The antibody Fv covers a patch of a DUF2185 domain-containing protein from Nitrospirota, where hydrophobic strand residues lie among loops bearing acidic side chains. Every structure and outcome here is computed, and no binding has been tested experimentally.

Target, possibly a single domain of the protein: MHTWQFKEDRNLAVFCLRSIVKAGAVSLYGSHDSEDGMWQFLDGTEPTEPNAMIISLGEVVDLDPTVVELAGLPPGWYTMRSSRNDEWVFRKTERAGA

Starting Fv, numbered sequentially along each chain: VH: DVHLQESGPGLVKPSQSLSLTCYVTGYSITSKRFWTWIRQFPGNKLEWMGYIFKTGIAFYNPSLKNRISITRDTSKNQFFLKLNSVTAEDTASYYCAAGGYERAFTPYYWGQGTTLTVSS VL: QIVLTQSPAIMSASPGEKVTLTCSASSTVSNAFFYWYQQKPGSSPKLWIYSTDELDSGVPARFSGSGSGTSYSLTISSLEAEDGASYFCHQVSGNVTTFGGGTKLEIK

Computed backbone of the complex, before any changes:
């Protein structure tokens, strides 16, 4: 668990939720945007102004080391799981608004 | 090459609203950058006012939250600042700016700035 | 809410000297989101150092950044006349960003 597996370094800014960062909610959804390379780590709810939070990729992994398993998620893909103990399921993001 | 240019009235009376436009060329505001307003007071102090992302999510400086709005018009490639209930303390140079690098969550491309004076 | 304090507000030094500018934070900040800007008169600020110690493209190698927690520094190993400018530290925490008050570096 001490090998960094992401291509991006620990200082990369990512979107997360205050519930995950401050209140112990579990990361249940991840995405890697095809256009800007942005990572999101969410609890199944949508990011909005009150709940969205910018943190570093390293901080997300420190909070939940199982997130490192998403390092292989390609740009334009998303992933979900039902709980912390379930496996991540990778899916290609369907074209929206294309 | 990204270019940002501020435009506004130059002079606003106390208690009125300040409205500024940022004209963006060389880059689409629907692309991957965040967009922001920063002001610089007489005496050179910088103050971040707020960000708006491609998704439409905005974050505001808490000291301004009740009187600030940042919006965009993607068809015109422009974004806007509205600041309500201005006072003389809002006199400053106003910059629009955008994030530059994936790793650098900070304003990178800056406009030239436009001076706004609040005076009765 | 984090206050960044830069002092002195004005510093003078001669070409060839080593110069260190400091920035103190009122509470711990993230190295990932700590930055330095350079601003010359009549110009907008320019990103100079990001993530504490990463030089932006085109920044001369004589510049370096360091620090952690509440104490950060920008160092110029051998001052050049062109380095005369105001330098601002900047950080992001909790989606809120703040700037230091700046240090104006004057070349003797």

The first mutant combines heavy-chain K32F and light-chain V92L. K32 hydrogen-bonds to the backbone of target E35 and rests against target D36, while V92 makes no lasting contact. When both enter the starting design, predicted binding improves, so this becomes the parent, the best design so far. F32 has no stable partner, but L92 reaches target I54. Heavy-chain R33 gains a salt bridge to target D36, and heavy-chain F59 and F105 add packing on target I54 and M38, respectively. Fuller hydrophobic coverage may explain the gain, though neither mutation is isolated.

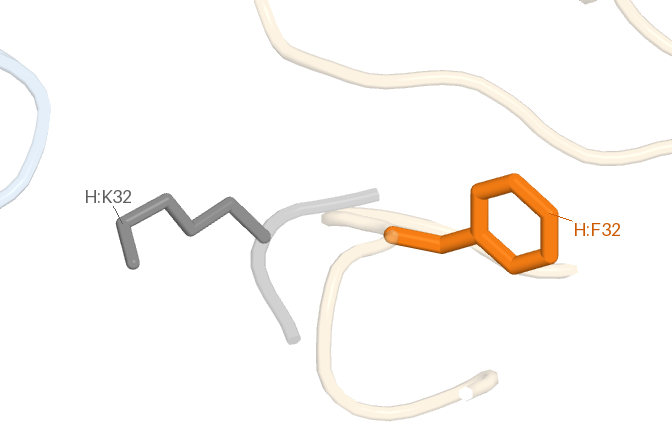
Heavy-chain K32F, with the old binder overlaid on the new pose and no target residue near enough to draw; close-ups show old side chains in gray, new ones in orange and target residues in blue. Only one of the repeated predictions is pictured each time, with dashes for its possible hydrogen bonds; the discussion ignores those that don't recur across predictions.

Light-chain S30M replaces a serine that grazes target E59. The change seems to hurt predicted binding badly. Methionine packs against E59, perhaps putting a nonpolar group beside a carboxylate that prefers water, but that hardly explains so large a loss.

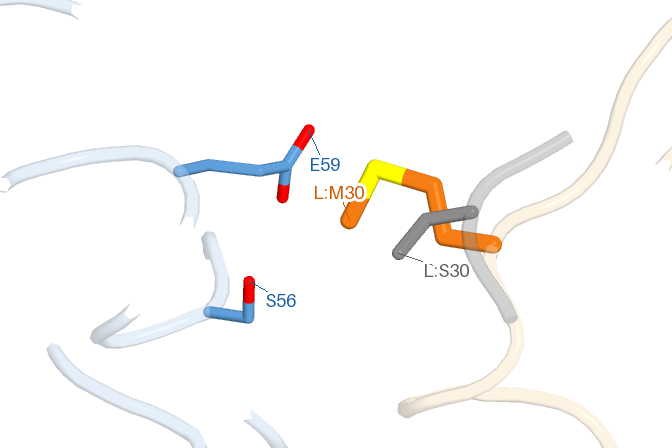
Light-chain S30M with target S56 and E59.

Light-chain S30Y alters the same serine, together with light-chain A32I, where alanine lies against target N11. This mutant is predicted to bind far less strongly, and it cannot be placed reliably on the target. Both side chains grow, so crowding is plausible.

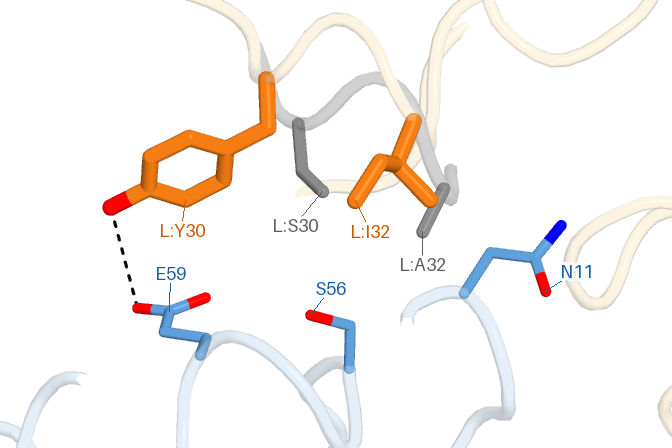
Light-chain A32I and S30Y with target N11, S56 and E59.

Next come heavy-chain F105Y and light-chain G94F and N95S. F105 covers target A13, F15, M38 and I54, G94 skims target R18 and M53, and N95 hydrogen-bonds to the backbone of target A52 and I54. With these mutations, modelled binding is greatly weakened and no dependable pose emerges. A buried hydroxyl, a ring replacing glycine or a shortened hydrogen-bonding side chain could each be responsible.

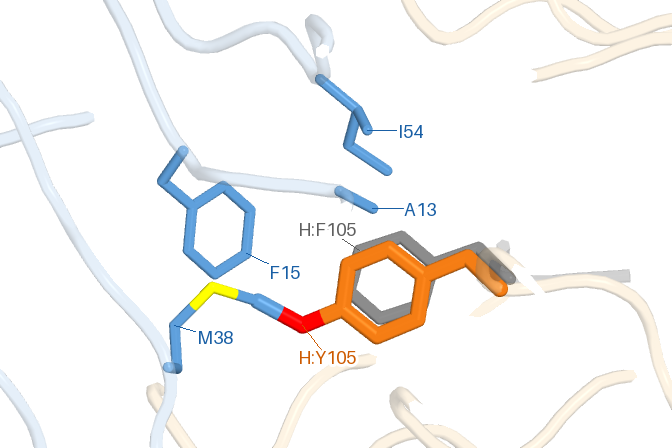
Heavy-chain F105Y with target A13, F15, M38 and I54.

Heavy-chain F59Y and Y101N are combined with light-chain F33D. F59 touches target A52 and I54, Y101 packs on target D36 and M38 and hydrogen-bonds to the D36 backbone, and F33 spans target A13, I54, I55 and S56. The combination appears very damaging to predicted binding, leaving the pose uncertain. Aspartate should suit F33's largely nonpolar site poorly, although the other mutations may contribute.

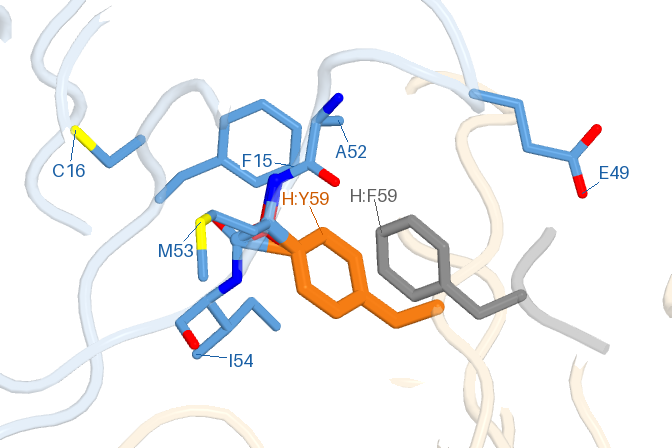
Heavy-chain F59Y with target F15, E49, A52 and I54.

Light-chain A32Y and F33I change the alanine beside target N11 and the ring over target A13, I54, I55 and S56. The mutant is expected to bind much more weakly and has no trustworthy pose. Shifting bulk from position 33 to 32 may spoil the fit at both.

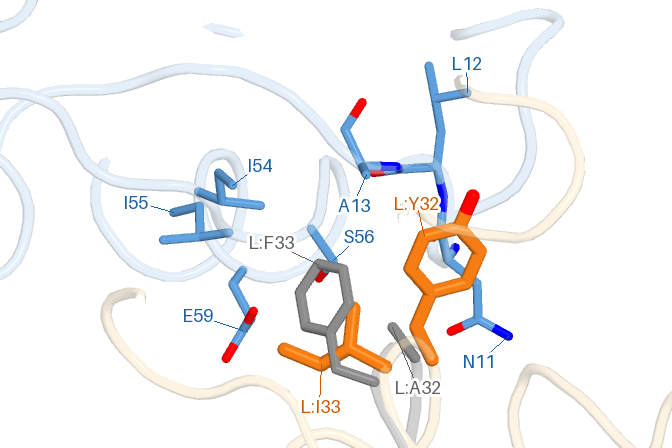
Light-chain F33I and A32Y, overlaid on the parent's pose, with target N11, A13, I55 and S56.

Heavy-chain W35L replaces a tryptophan with no persistent target contact. When it is introduced, computed binding improves, making this the new parent. Leucine also stays clear of the target, so the effect is presumably indirect, through how the loops sit. Heavy-chain T30 now hydrogen-bonds to target E35, heavy-chain K54 pairs with target D33, and heavy-chain F59 reaches target E49. Heavy-chain R33 loses its bridge to target D36, while heavy-chain F105 leaves target M38 and light-chain F33 leaves target I54.

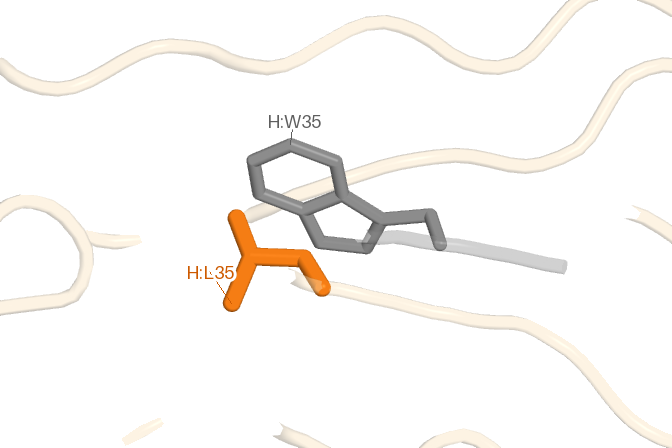
Heavy-chain W35L, with no target residue near enough to draw.

The heavy chain then takes S31R, I57L and E102K. S31 brushes target E35 and D36, I57 lies on target P47 and T48, and E102 grazes target L12. These changes seem to hurt predicted binding. L57 keeps the same partners, but neither new positive charge forms a salt bridge. The heavy-chain T30 hydrogen bond and K54's link to target D33 disappear, which may account for the decline.

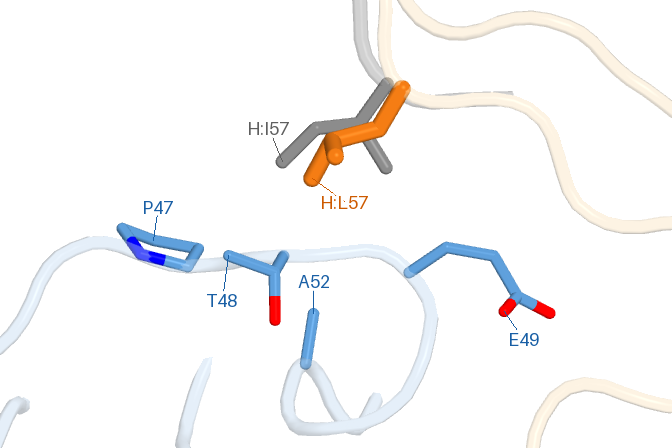
Heavy-chain I57L with target P47, T48, E49 and A52.

Heavy-chain R33V removes an arginine that hydrogen-bonds to the backbone of target A13 and packs on target M38. This mutant is predicted to bind less strongly. Valine keeps the packing but cannot make the hydrogen bond, and heavy-chain K54 switches from target D33 to D36. Arginine's polar tip seems useful in this parent.

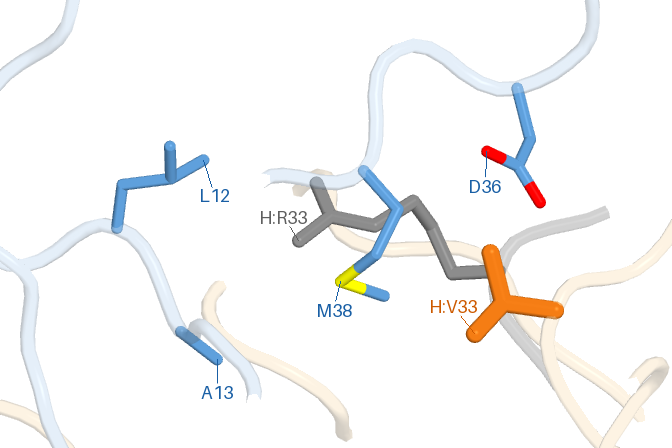
Heavy-chain R33V with target L12, A13, D36 and M38.

Light-chain S51L replaces a serine resting on target N11. With leucine there, predicted binding weakens. The contact persists, so the cause is unclear, though the polar amide may favor a small polar neighbor.

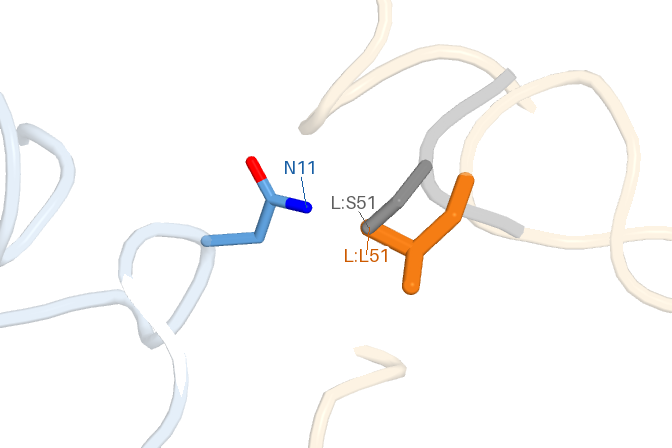
Light-chain S51L with target N11.

Heavy-chain S31R and I57L return with heavy-chain K54N. S31 skims target E35 and D36, I57 covers target P47 and T48, and K54 forms salt bridges with target D33 and E35. The set looks harmful to modelled binding. L57 holds its contacts and R31 only grazes E35, while N54 disengages. Heavy-chain R33 picks up target D33 and D36, apparently without making up for the lysine.

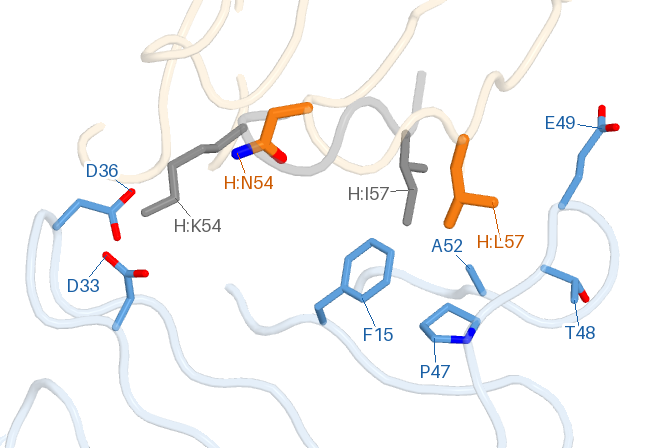
Heavy-chain I57L and K54N with target D33, D36, P47 and T48.

Heavy-chain I57L, at the contact with target P47 and T48, is now paired with heavy-chain A104S, where alanine has no regular partner. The mutant is predicted to bind about as strongly, and the parent stays. L57 touches target F15, T48 and E49, and S104 hydrogen-bonds to the backbone of target N11 and A13. Heavy-chain F59 loses target A52 and I54, so gains and losses may cancel.

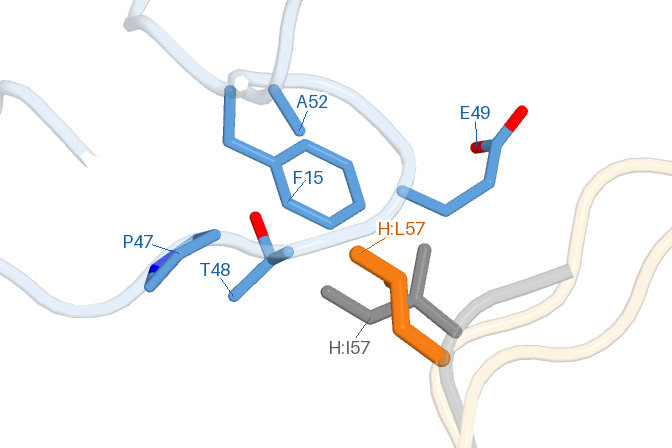
Heavy-chain I57L with target F15, P47, T48 and E49.

Heavy-chain A104S, again replacing the uninvolved alanine, joins light-chain N95T, whose asparagine bonds to the backbone of target A52 and I54. When both are introduced, computed binding weakens. S104 merely brushes target N11, and T95 only skims target A52 and M53. Threonine is likely too short to reproduce the amide's hydrogen bonds along the strand.

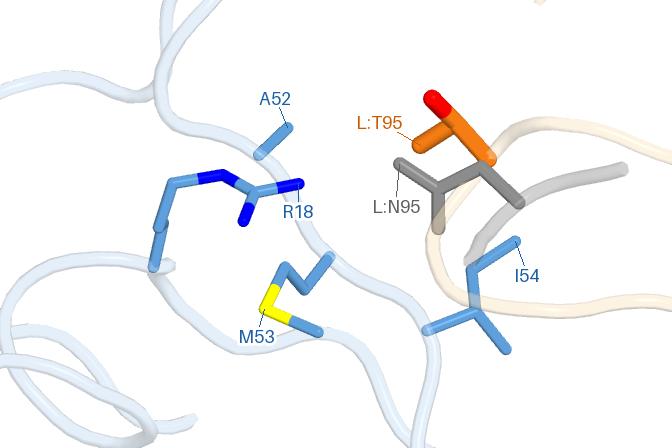
Light-chain N95T with target A52, M53 and I54.

The light chain receives A32K, F33G and S51D. A32 and S51 both touch target N11, and F33 covers target A13, I55 and S56. The changes seem to hurt predicted binding severely, and no credible pose is found. Deleting the ring while placing charges beside N11 could disrupt this whole edge.

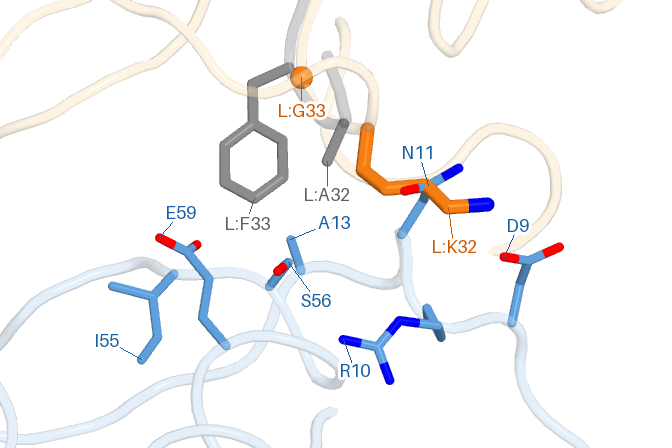
Light-chain F33G and A32K, overlaid on the parent's pose, with target N11, A13, I55 and S56.

Heavy-chain K54N is tried with heavy-chain Y60H. K54 pairs with target D33 and E35, while Y60 has no steady partner. This mutant is expected to bind less strongly. The pose shifts, N54 loses contact, and H60 just reaches target E49. Heavy-chain R33 again takes up target D33 and D36, so the repeated decline hints that position 54 needs its own charge.

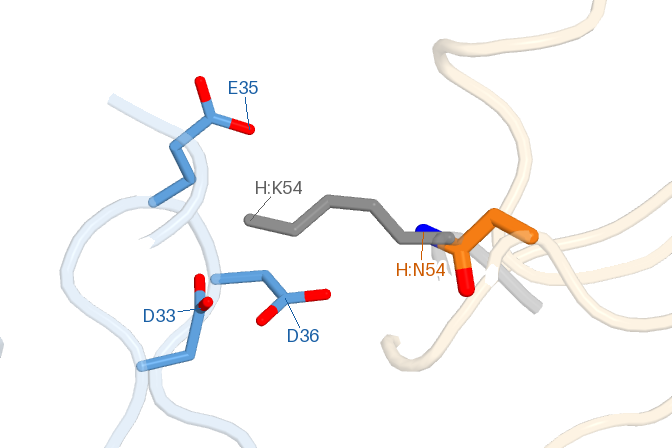
Heavy-chain K54N with target D33, E35 and D36.

Heavy-chain Y101V and F105W come with light-chain D53S. In this parent, F105 packs on target A13 and I54, and the other two make no lasting contact. When all three are introduced, predicted binding improves, giving a new parent. V101 and W105 both reach target M38, and W105 retains A13 and I54, while S53 stays uninvolved. Heavy-chain R33 bridges to target D33 and D36, and light-chain F33 regains target I54, although heavy-chain T30, K54 and F59 each give up a contact. Better enclosure of the methionine is a plausible cause, but no single mutation can be credited.

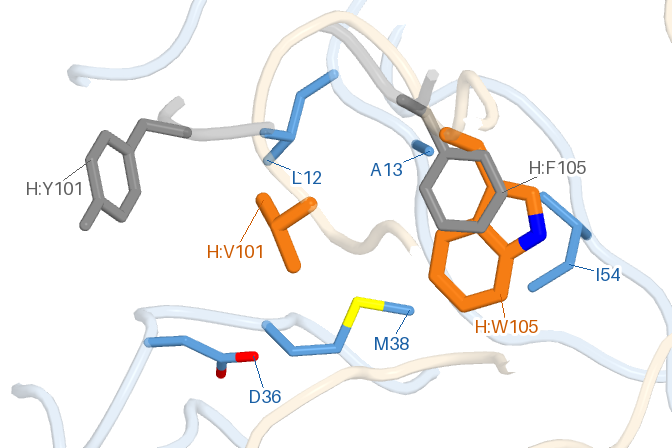
Heavy-chain F105W and Y101V with target A13, M38 and I54.

Heavy-chain R33V, I57L and A104S are then combined. R33 pairs with target D33 and D36 and rests on target M38, I57 covers target P47, T48 and E49, and A104 grazes target N11 and A13. The changes seem to do little to predicted binding, so the parent is kept. V33 is only marginally in contact, but L57 adds target F15, S104 bonds to the backbone of target N11, and heavy-chain K54 recovers target D33. These gains may offset the missing arginine.

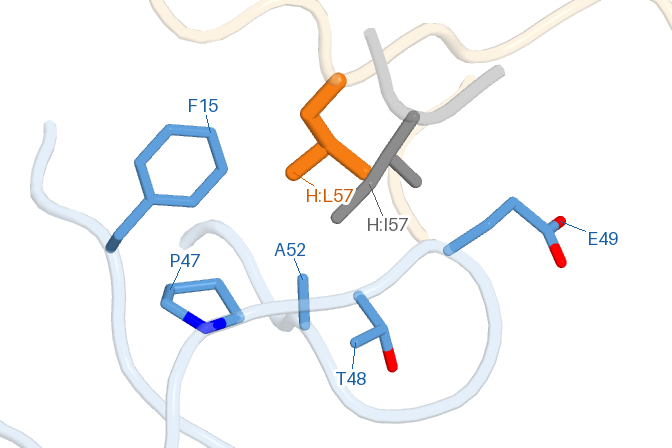
Heavy-chain I57L with target F15, P47, T48 and E49.

The best design carries heavy-chain K32F, W35L, Y101V and F105W with light-chain D53S and V92L. It is predicted to bind far better than the start, with a confidently modelled interface.

Final Fv: VH: DVHLQESGPGLVKPSQSLSLTCYVTGYSITSFRFLTWIRQFPGNKLEWMGYIFKTGIAFYNPSLKNRISITRDTSKNQFFLKLNSVTAEDTASYYCAAGGVERAWTPYYWGQGTTLTVSS VL: QIVLTQSPAIMSASPGEKVTLTCSASSTVSNAFFYWYQQKPGSSPKLWIYSTSELDSGVPARFSGSGSGTSYSLTISSLEAEDGASYFCHQLSGNVTTFGGGTKLEIK

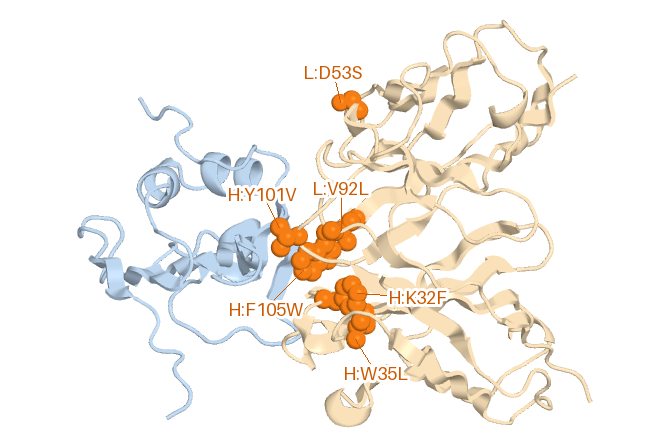
The final complex, with the target pale blue, the binder pale orange and side chains that differ from the start as orange spheres.

The predictions favor hydrophobic coverage of target A13, F15, M38 and I54, using aromatic rings at heavy-chain 53 and 105 and light-chain 33, supported by heavy-chain V101 and light-chain L92. Heavy-chain I57 and F59 cover the stretch from target P47 to A52, and leucine at 57 appears tolerable in some combinations. Target D33, E35 and D36 favor well-placed positive charges, namely heavy-chain K54 and, less strictly, R33. Light-chain N95 supplies an amide for the target strand's backbone, and light-chain G94 bonds to target R18 through its own backbone. Away from the interface, leucine is preferred to tryptophan at heavy-chain 35.

The predictions argue against bulk at light-chain 30, 32 and 51, near target E59 and N11, and against giving up light-chain F33, light-chain N95 or heavy-chain K54. Of these warnings, only those for light-chain 30 and 51 rest on single mutations.